Substitutions in a minibinder against a DUF5071 protein

The starting design is a 93-residue minibinder that lays its fourth helix across a DUF5071 domain-containing protein from Sphingobacteriaceae.

Target sequence: MKNEDYIPKNINDVAAVERLKHLPFELVKEDVSTLLEWLQDGHWGVAEGIAEYLIPHVNEITQELVFVLNTDDGMWKYCIIYILIARSKDKLDPDLIKALSRIAEHPSRIEAEDAVDEAAKDIITNKVLCG

Starting design: SVADSPAFRELEKLHNPKDPAKKEVLRLLADSNESEAAKVKAFARSKGVPRNEAIMVRLKLKRVKKILEKQGKYEAARIADKAYRVLKKAVSQ

Here is the predicted structure of the unmutated complex.
């Protein structure tokens, strides 16, 4: 279902986020790509609540996360690494580790300029190499 | 220390309430969160802003510059760009 009342209408639509928090992930999973668009700026009013909702499901949304990590939007990539992926308590999916390792070791010019490589290195160091 | 840096003095200049172009930069920084202006001010004064928060403000300034350029507000865009470059240099070191 594509037009749900749990998808924000603007950057401060916290009522939509409150509705999201009460839904099982199975009902929301087809809308993950849309929800990730609301993490383009980690300081948007809706961003923290959406990130908190998605944190337990990072390994269930690997494809959507890898899509974001392959865009040229450095701020979006930095934000999803820092406010979402970094906060997962699970061992990360191998495909997500592969995408982060590429950014950490072979960043694009935009990724380096926007510190996405530093964010990826932190994840690899803290979650893969050091446990 | 970081509080005495010329870079942070340049960032502090954004908080001039009588300058319309600086007000516009601050307005766009605050659009998503009232605390954004406070974070820029705190970073300019080196009051314990974490590196990741400083980087997020830097990236927000880059986006604000692009918005202002699209709106034809070129003086405000240059102010945002200067703040961006100053903050980028400060957090790279």
């Amino acid at each position: 279902m594509k037009n749900e009342d749990y998808i924000p209408k603007n950057i401060n639509d916290v009522a939509a986020v409150e509705r999201l928090k009460h839904l099982p992930f199975e009902l929301v999973k087809e809308d993950v790509s849309t929800l990730l668009e609301w993490l383009q700026d980690g300081h948007w009013g809706v961003a923290e609540g959406i990130a908190e909702y998605l944190i337990p499901h990072v390994n269930e949304i690997t494809q959507e996360l890898v899509f974001v990590l392959n865009t040229d939007d450095g701020m979006w990539k930095y934000c999803i690494i820092y406010i979402l992926i970094a906060r997962s308590k699970d061992k990360l999916d191998p495909d997500l580790i592969k995408a982060l390792s590429r950014i950490a070791e072979h960043p694009s010019r935009i990724e380096a300029e926007d510190a996405v490589d530093e964010a990826a290195k932190d994840i690899i160091t803290n979650k893969v190499l050091c446990g | 220390s970081v509080a005495d840096s010329p870079a942070f003095r340049e960032l502090e200049k954004l908080h001039n309430p009588k300058d319309p172009a600086k007000k516009e930069v601050l307005r766009l920084l605050a659009d998503s969160n009232e605390s954004e202006a406070a974070k820029v001010k705190a970073f300019a004064r080196s009051k314990g802003v974490p590196r990741n928060e400083a980087i997020m403000v830097r990236l927000k300034l880059k986006r604000v510059k692009k918005i202002l350029e699209k709106q034809g507000k070129y003086e405000a865009a240059r102010i945002a760009d200067k703040a961006y470059r100053v903050l980028k240099k400060a957090v790279s070191q």

In the middle of that helix, binder Ile55, Met56 and Leu59 cover a patch formed by target His43, Met75, Tyr78, Asp114 and Ala115. Around them, binder Arg51, Lys60, Lys62 and Arg63 form salt bridges with acidic side chains on the target. A binder loop carrying Ser32, Asn33 and Glu36 rests against target His43 and Trp44, and binder Tyr84, on helix 5, hydrogen-bonds to target Glu113.

All structures and outcomes here are computed predictions about the interface, not measurements. Each mutant is made from and compared with the reference, the best design so far, and substitutions always refer to the binder.

1. Hypothetically, would N52K make this binder worse at binding the target or better? Neither, to judge by the prediction. Binder Asn52 lies against target Tyr82, and lysine does the same, while binder Met56 picks up a contact with target Cys79. The longer side chain seems only to take over an existing job, and the starting design remains the reference.

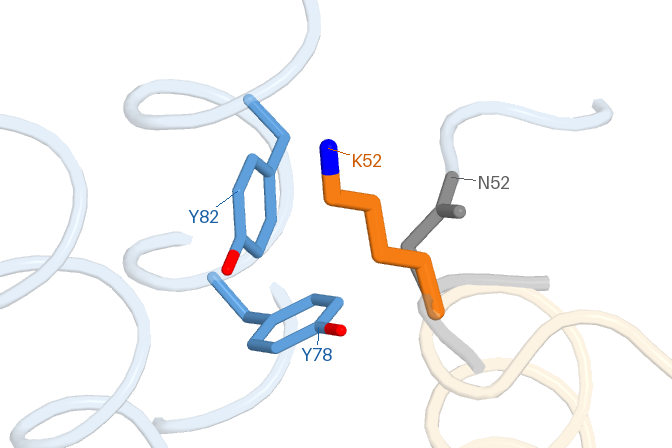
N52K beside target Tyr78 and Tyr82, with the old side chain in gray, the new one in orange and target residues in blue. These views use one predicted model apiece and draw its polar contacts as dashes; the text follows the consensus of the predictions, so the two can differ.

2. Which direction does the predicted affinity move with K60F/R63K? It stays about where it is. Binder Lys60 pairs with target Asp41 and leans on Met75, whereas phenylalanine only grazes them. Binder Arg63 bonds to target Asp73 and the Gln40 backbone and touches Met75; lysine keeps just the Met75 contact. The binder also shifts, and its Glu36 stops resting on target His43. The new placement may offset these losses, but the contacts do not show how.

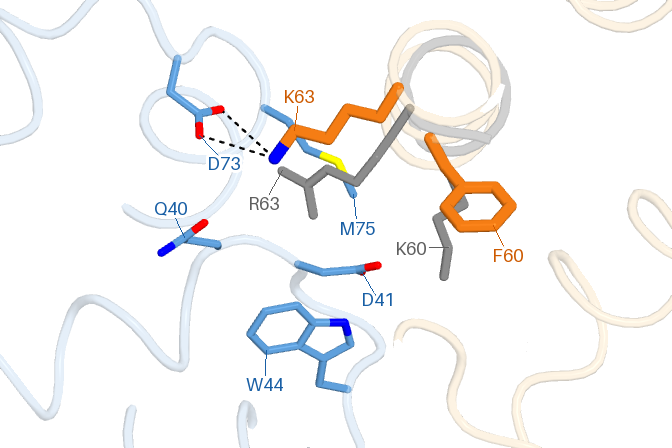
K60F/R63K with target Gln40, Asp41, Asp73 and Met75.

3. Does the I55Y/K62H mutant bind the target more tightly than the reference does? No, it is predicted to bind far less tightly. In the reference, binder Ile55 fits against target Tyr78 and Ala115, and binder Lys62 pairs with target Glu113 and Asp114. The mutant cannot be placed reliably. Tyrosine may be too bulky, and a short, mostly neutral histidine may fail to hold the acids, but the effects cannot be separated.

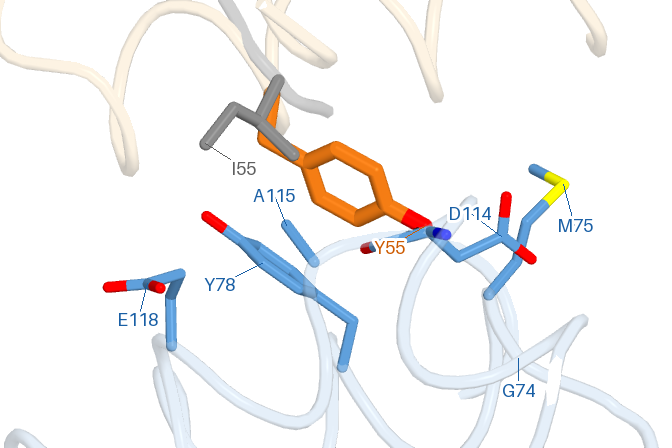
I55Y among target Met75, Tyr78, Asp114 and Ala115.

4. What does R51Y/I55L do to the interaction with the target? It greatly loosens the modelled interaction, and no dependable arrangement of the complex emerges. Tyrosine cannot reproduce the salt bridge from binder Arg51 to target Glu118. Leucine is as hydrophobic as isoleucine but branches differently, so it may fit less well at target Tyr78 and Ala115. Either substitution could be responsible.

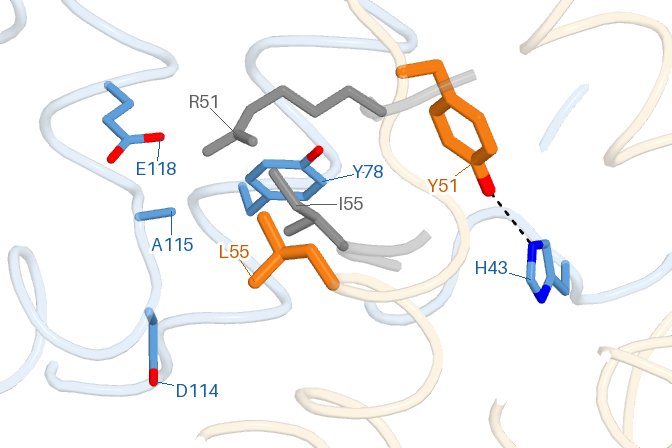
R51Y/I55L with target Tyr78, Ala115 and Glu118.

5. Would I55E/L59K be expected to make binding worse or better? Far worse. Binder Leu59 normally lies against target Met75, Tyr78 and Asp114, one helical turn from binder Ile55. With both replaced, the binder's position becomes uncertain. A likely reason is that burying charges against a largely nonpolar patch strips them of water and offers little in return.

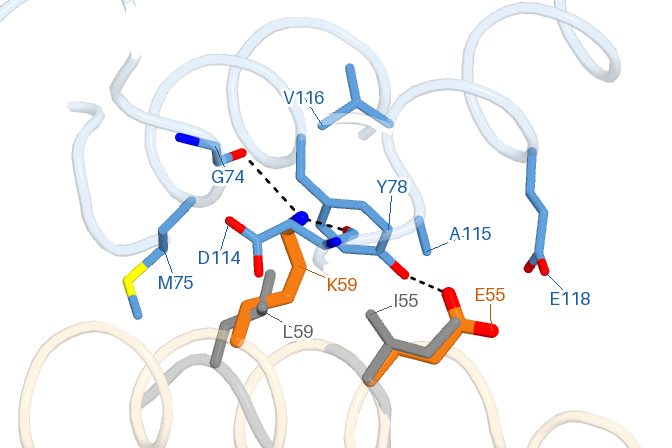
I55E/L59K facing target Met75, Tyr78, Asp114 and Ala115.

6. Which way does the computed affinity go with S32V/L59K? Sharply downward. Binder Ser32 ordinarily touches target Trp44, but this mutant yields no trustworthy complex in which to inspect new contacts. Since it shares L59K with the previous mutant, suspicion falls on putting lysine against target Met75 and Tyr78, even with Asp114 nearby. A cost from the valine cannot be excluded.

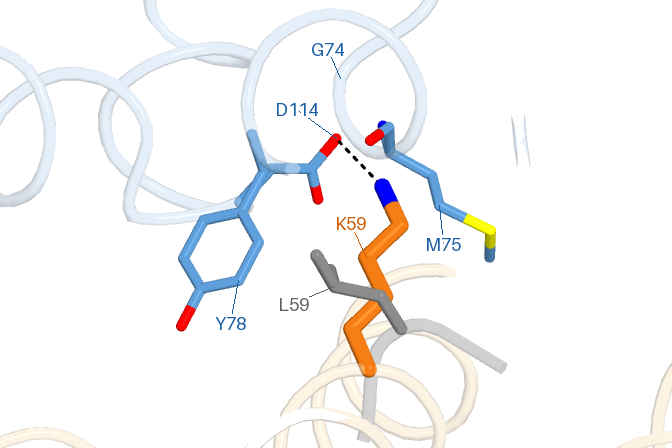
L59K beside target Gly74, Met75, Tyr78 and Asp114.

7. Is M56Y/D81E predicted to bind more tightly than the reference? Yes, far more tightly. Binder Met56 rests on target His43 and Tyr78; tyrosine instead hydrogen-bonds to target Asp41 and lies against Asp41, His43, Met75 and Cys79. Binder Asn52 gains a backbone hydrogen bond to target Tyr78, while target His43 loses its packing with binder Glu36 and its hydrogen bond with binder Glu53. Position 81, on helix 5, makes no lasting target contact before or after. Tyrosine is thus the likelier contributor, its ring and hydroxyl suiting a partly polar site, although it is not tested alone. Both substitutions carry forward in the new reference.

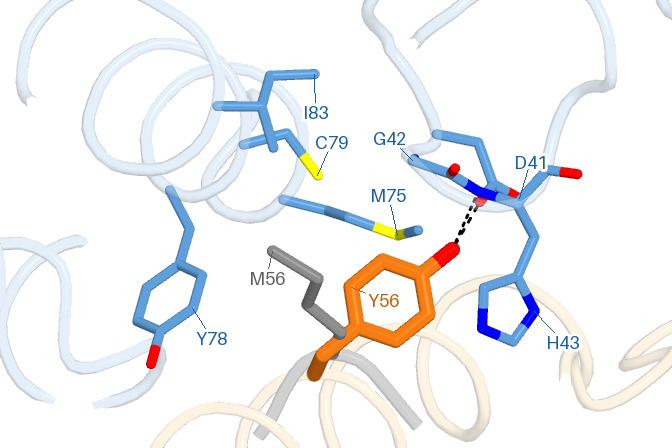
M56Y among target Asp41, His43, Met75, Tyr78 and Cys79.

8. What does K18Y/R58H do to the modelled interaction? It loosens it severely. In the reference, binder Lys18 reaches from a loop to target His43, and binder Arg58 hydrogen-bonds to the backbone of target Glu113. The mutant has no reliable placement. Histidine may be too short to reach that backbone, or tyrosine may crowd the loop; the pair leaves this open.

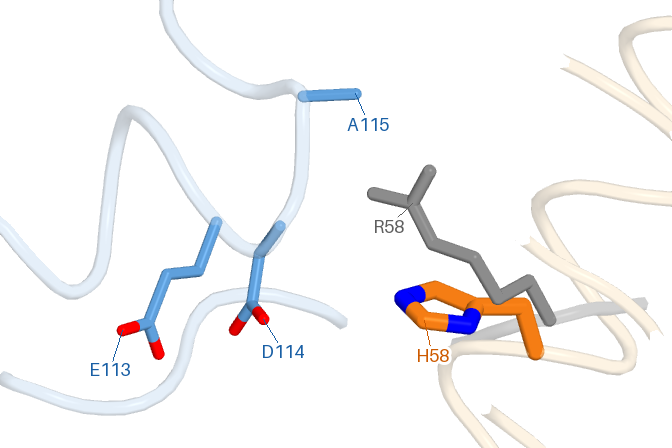
R58H near target Glu113, Asp114 and Ala115.

9. Hypothetically, would K22Y make binding worse or better? Far worse, in the prediction. Binder Lys22, on helix 2, only brushes target His43, and tyrosine makes no consistent target contact. Binder Glu53 even regains its hydrogen bond to that histidine. These small changes do not explain so large a loss.

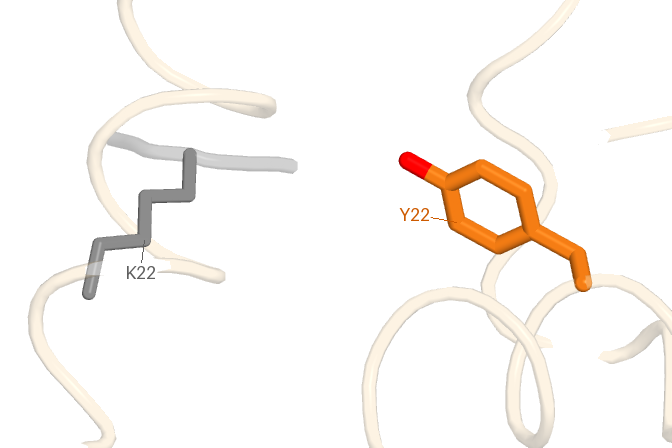
K22Y with the old binder laid onto the new pose, and no target residue near enough to draw.

10. Where does the predicted affinity move with I55V/Y56H? Hardly anywhere. Valine keeps the contact with target Tyr78 but loses Ala115. Histidine preserves the hydrogen bond to target Asp41, adds others to His43 and the Gly42 backbone, and still touches Met75, though not Cys79. Target Glu113 trades its salt bridge with binder Lys62 for one with binder Lys88. A branched residue at 55 and a hydrogen-bonding ring at 56 apparently preserve what matters. The reference keeps Ile55 and Tyr56.

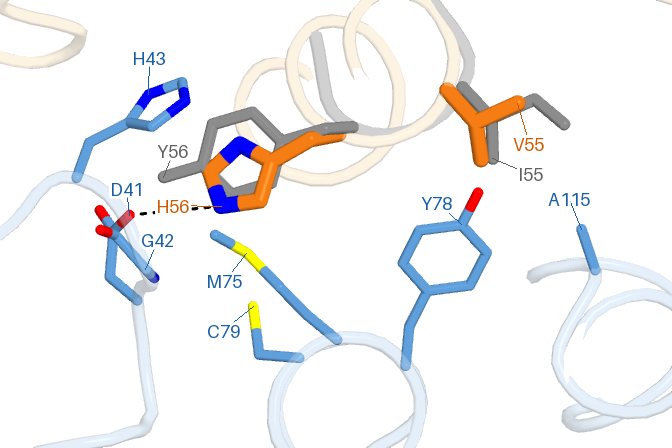
I55V/Y56H with target Asp41, Gly42, His43, Met75, Tyr78 and Ala115.

11. Does N52K, now added to M56Y/D81E, bind more tightly than the reference does? Yes, it is predicted to. Binder Asn52 here makes only its backbone hydrogen bond to target Tyr78; lysine keeps that and also lies against target Tyr82. Binder Glu53 recovers its bond to target His43, although packing is lost between binder Tyr56 and target Cys79, and between binder Lys60 and target Asp41. In the starting design asparagine already touches target Tyr82, which may be why lysine helps only now. This mutant becomes the reference.

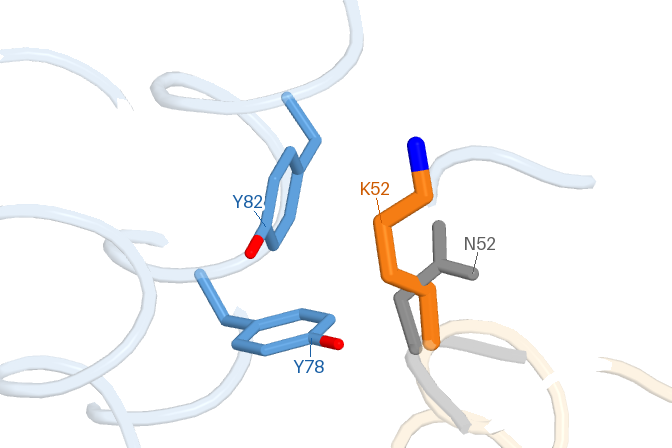
N52K next to target Tyr78 and Tyr82.

12. What happens to the interaction with K60V/K62N? It is predicted to loosen greatly, and the binder cannot be positioned with any certainty. Neither new side chain can form the salt bridges from binder Lys60 to target Asp41, or from binder Lys62 to target Glu113 and Asp114. Mutant 2 tolerates losing Lys60, whereas mutant 3 also lacks Lys62 and fares badly. That points toward position 62 without proving it.

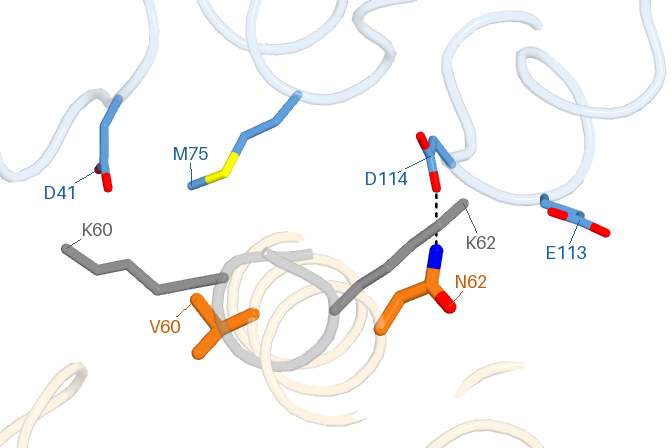
K60V/K62N with target Asp41, Met75, Glu113 and Asp114.

13. Would K41L be expected to leave this binder worse at binding or better? Far worse. Binder position 41, on helix 3, has no stable target contact as lysine or leucine. Elsewhere, binder Lys88 gains a salt bridge with target Glu113, and binder Glu53 loses its bond to target His43. This exchange hardly accounts for the drop, so an indirect effect on the binder's fold is possible.

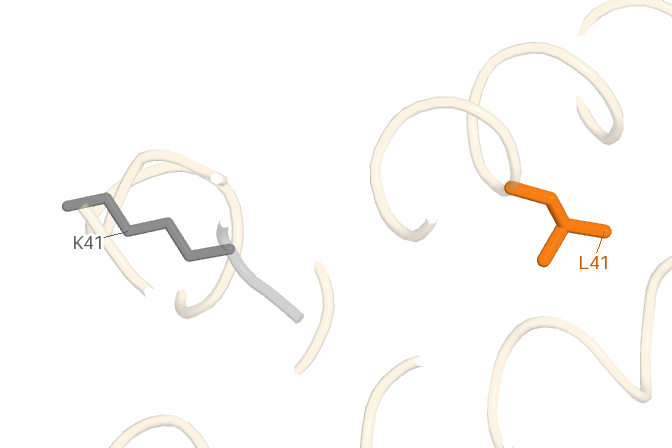
K41L with the old binder superimposed on the new pose, and no target residue within drawing range.

14. Which direction does the computed affinity take with L14I/R63K? Downward. Binder position 14, on helix 1, holds no target contact in either form. At 63, lysine retains the salt bridge to target Asp73 and the contact with Met75, but loses the hydrogen bond to the Gln40 backbone. Arginine's broader head may serve these partners together better. However, R63K is tolerated in mutant 2, so its cost may depend on the setting, or L14I may be responsible.

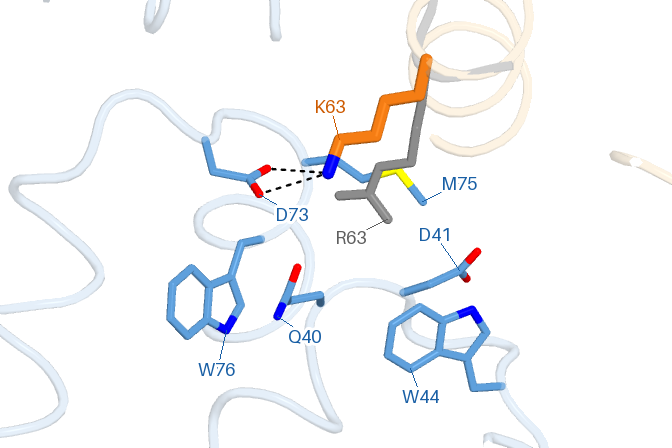
R63K beside target Gln40, Asp73 and Met75.

15. Does the H15F mutant bind more tightly than the reference? No, about as tightly in the model. Neither histidine nor phenylalanine at this binder loop position keeps in touch with the target, so the more hydrophobic ring presumably has nothing to add. The reference stands.

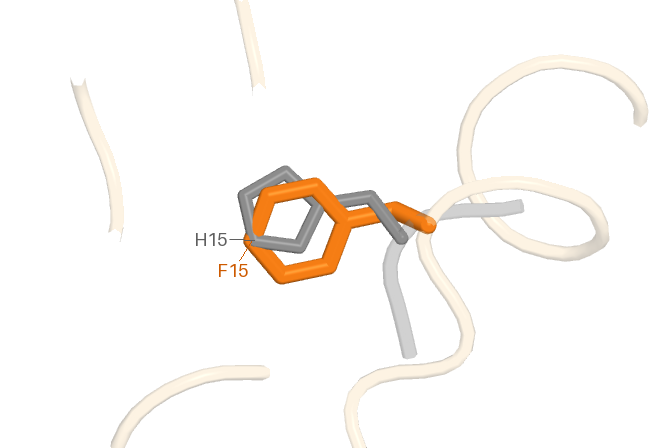
H15F, with no target residue close enough to show.

16. What does E12L do to the predicted interaction? Nothing notable; it holds. Binder Glu12, on helix 1, has no regular partner on the target, and leucine finds none either. Removing this charge seems immaterial to the interface, and the substitution is not kept.

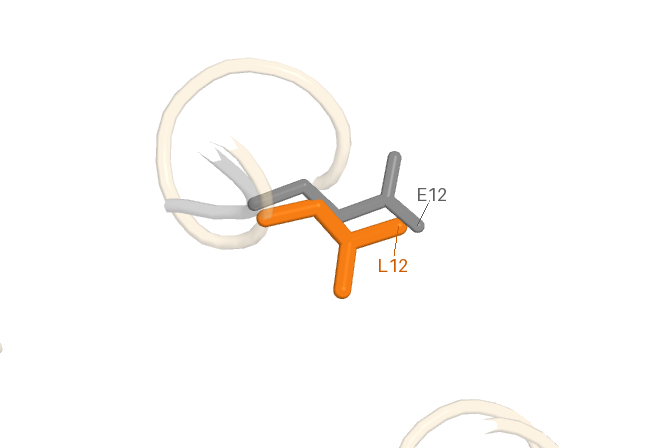
E12L, with no target residue near enough to appear.

The best design overall is mutant 11, which carries N52K/M56Y/D81E. It is predicted to bind far better than the starting design, and its interface is modelled with confidence.

Final design: SVADSPAFRELEKLHNPKDPAKKEVLRLLADSNESEAAKVKAFARSKGVPRKEAIYVRLKLKRVKKILEKQGKYEAARIAEKAYRVLKKAVSQ

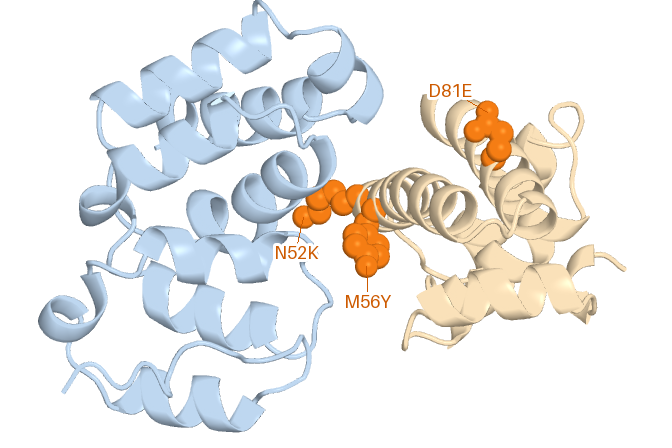
The whole final complex, with the target in pale blue, the binder in pale orange and side chains that differ from the start as orange spheres.

What, then, does this target want from a binder? The predictions favor a helix with a hydrophobic centre, with binder Ile55 and Leu59 covering the patch around target Met75 and Tyr78. At binder position 56 they favor a ring that can hydrogen-bond to target Asp41: tyrosine, or histidine, which does about as well in company with Val55. With Tyr56 and Glu81 present, they prefer lysine at 52, lying against target Tyr82.

Around that centre, the favored design keeps long, positive side chains: binder Arg51 for target Glu118, Arg58 for the target's Glu113 backbone, Lys62 for target Glu113 and Asp114, and Arg63 for target Asp73 and Gln40. Binder Lys60 pairs with target Asp41 but appears more replaceable. Hydrogen bonds from binder Glu53 and Tyr84 to target His43 and Glu113, respectively, complete the interface.

The predictions argue against charge at binder positions 55 and 59, tyrosine or leucine at 55, and giving up Arg51, Arg58 or Lys62, though all these warnings rest on paired substitutions. They also disfavor K22Y and K41L individually, so a binder residue with little or no target contact is not necessarily free to change.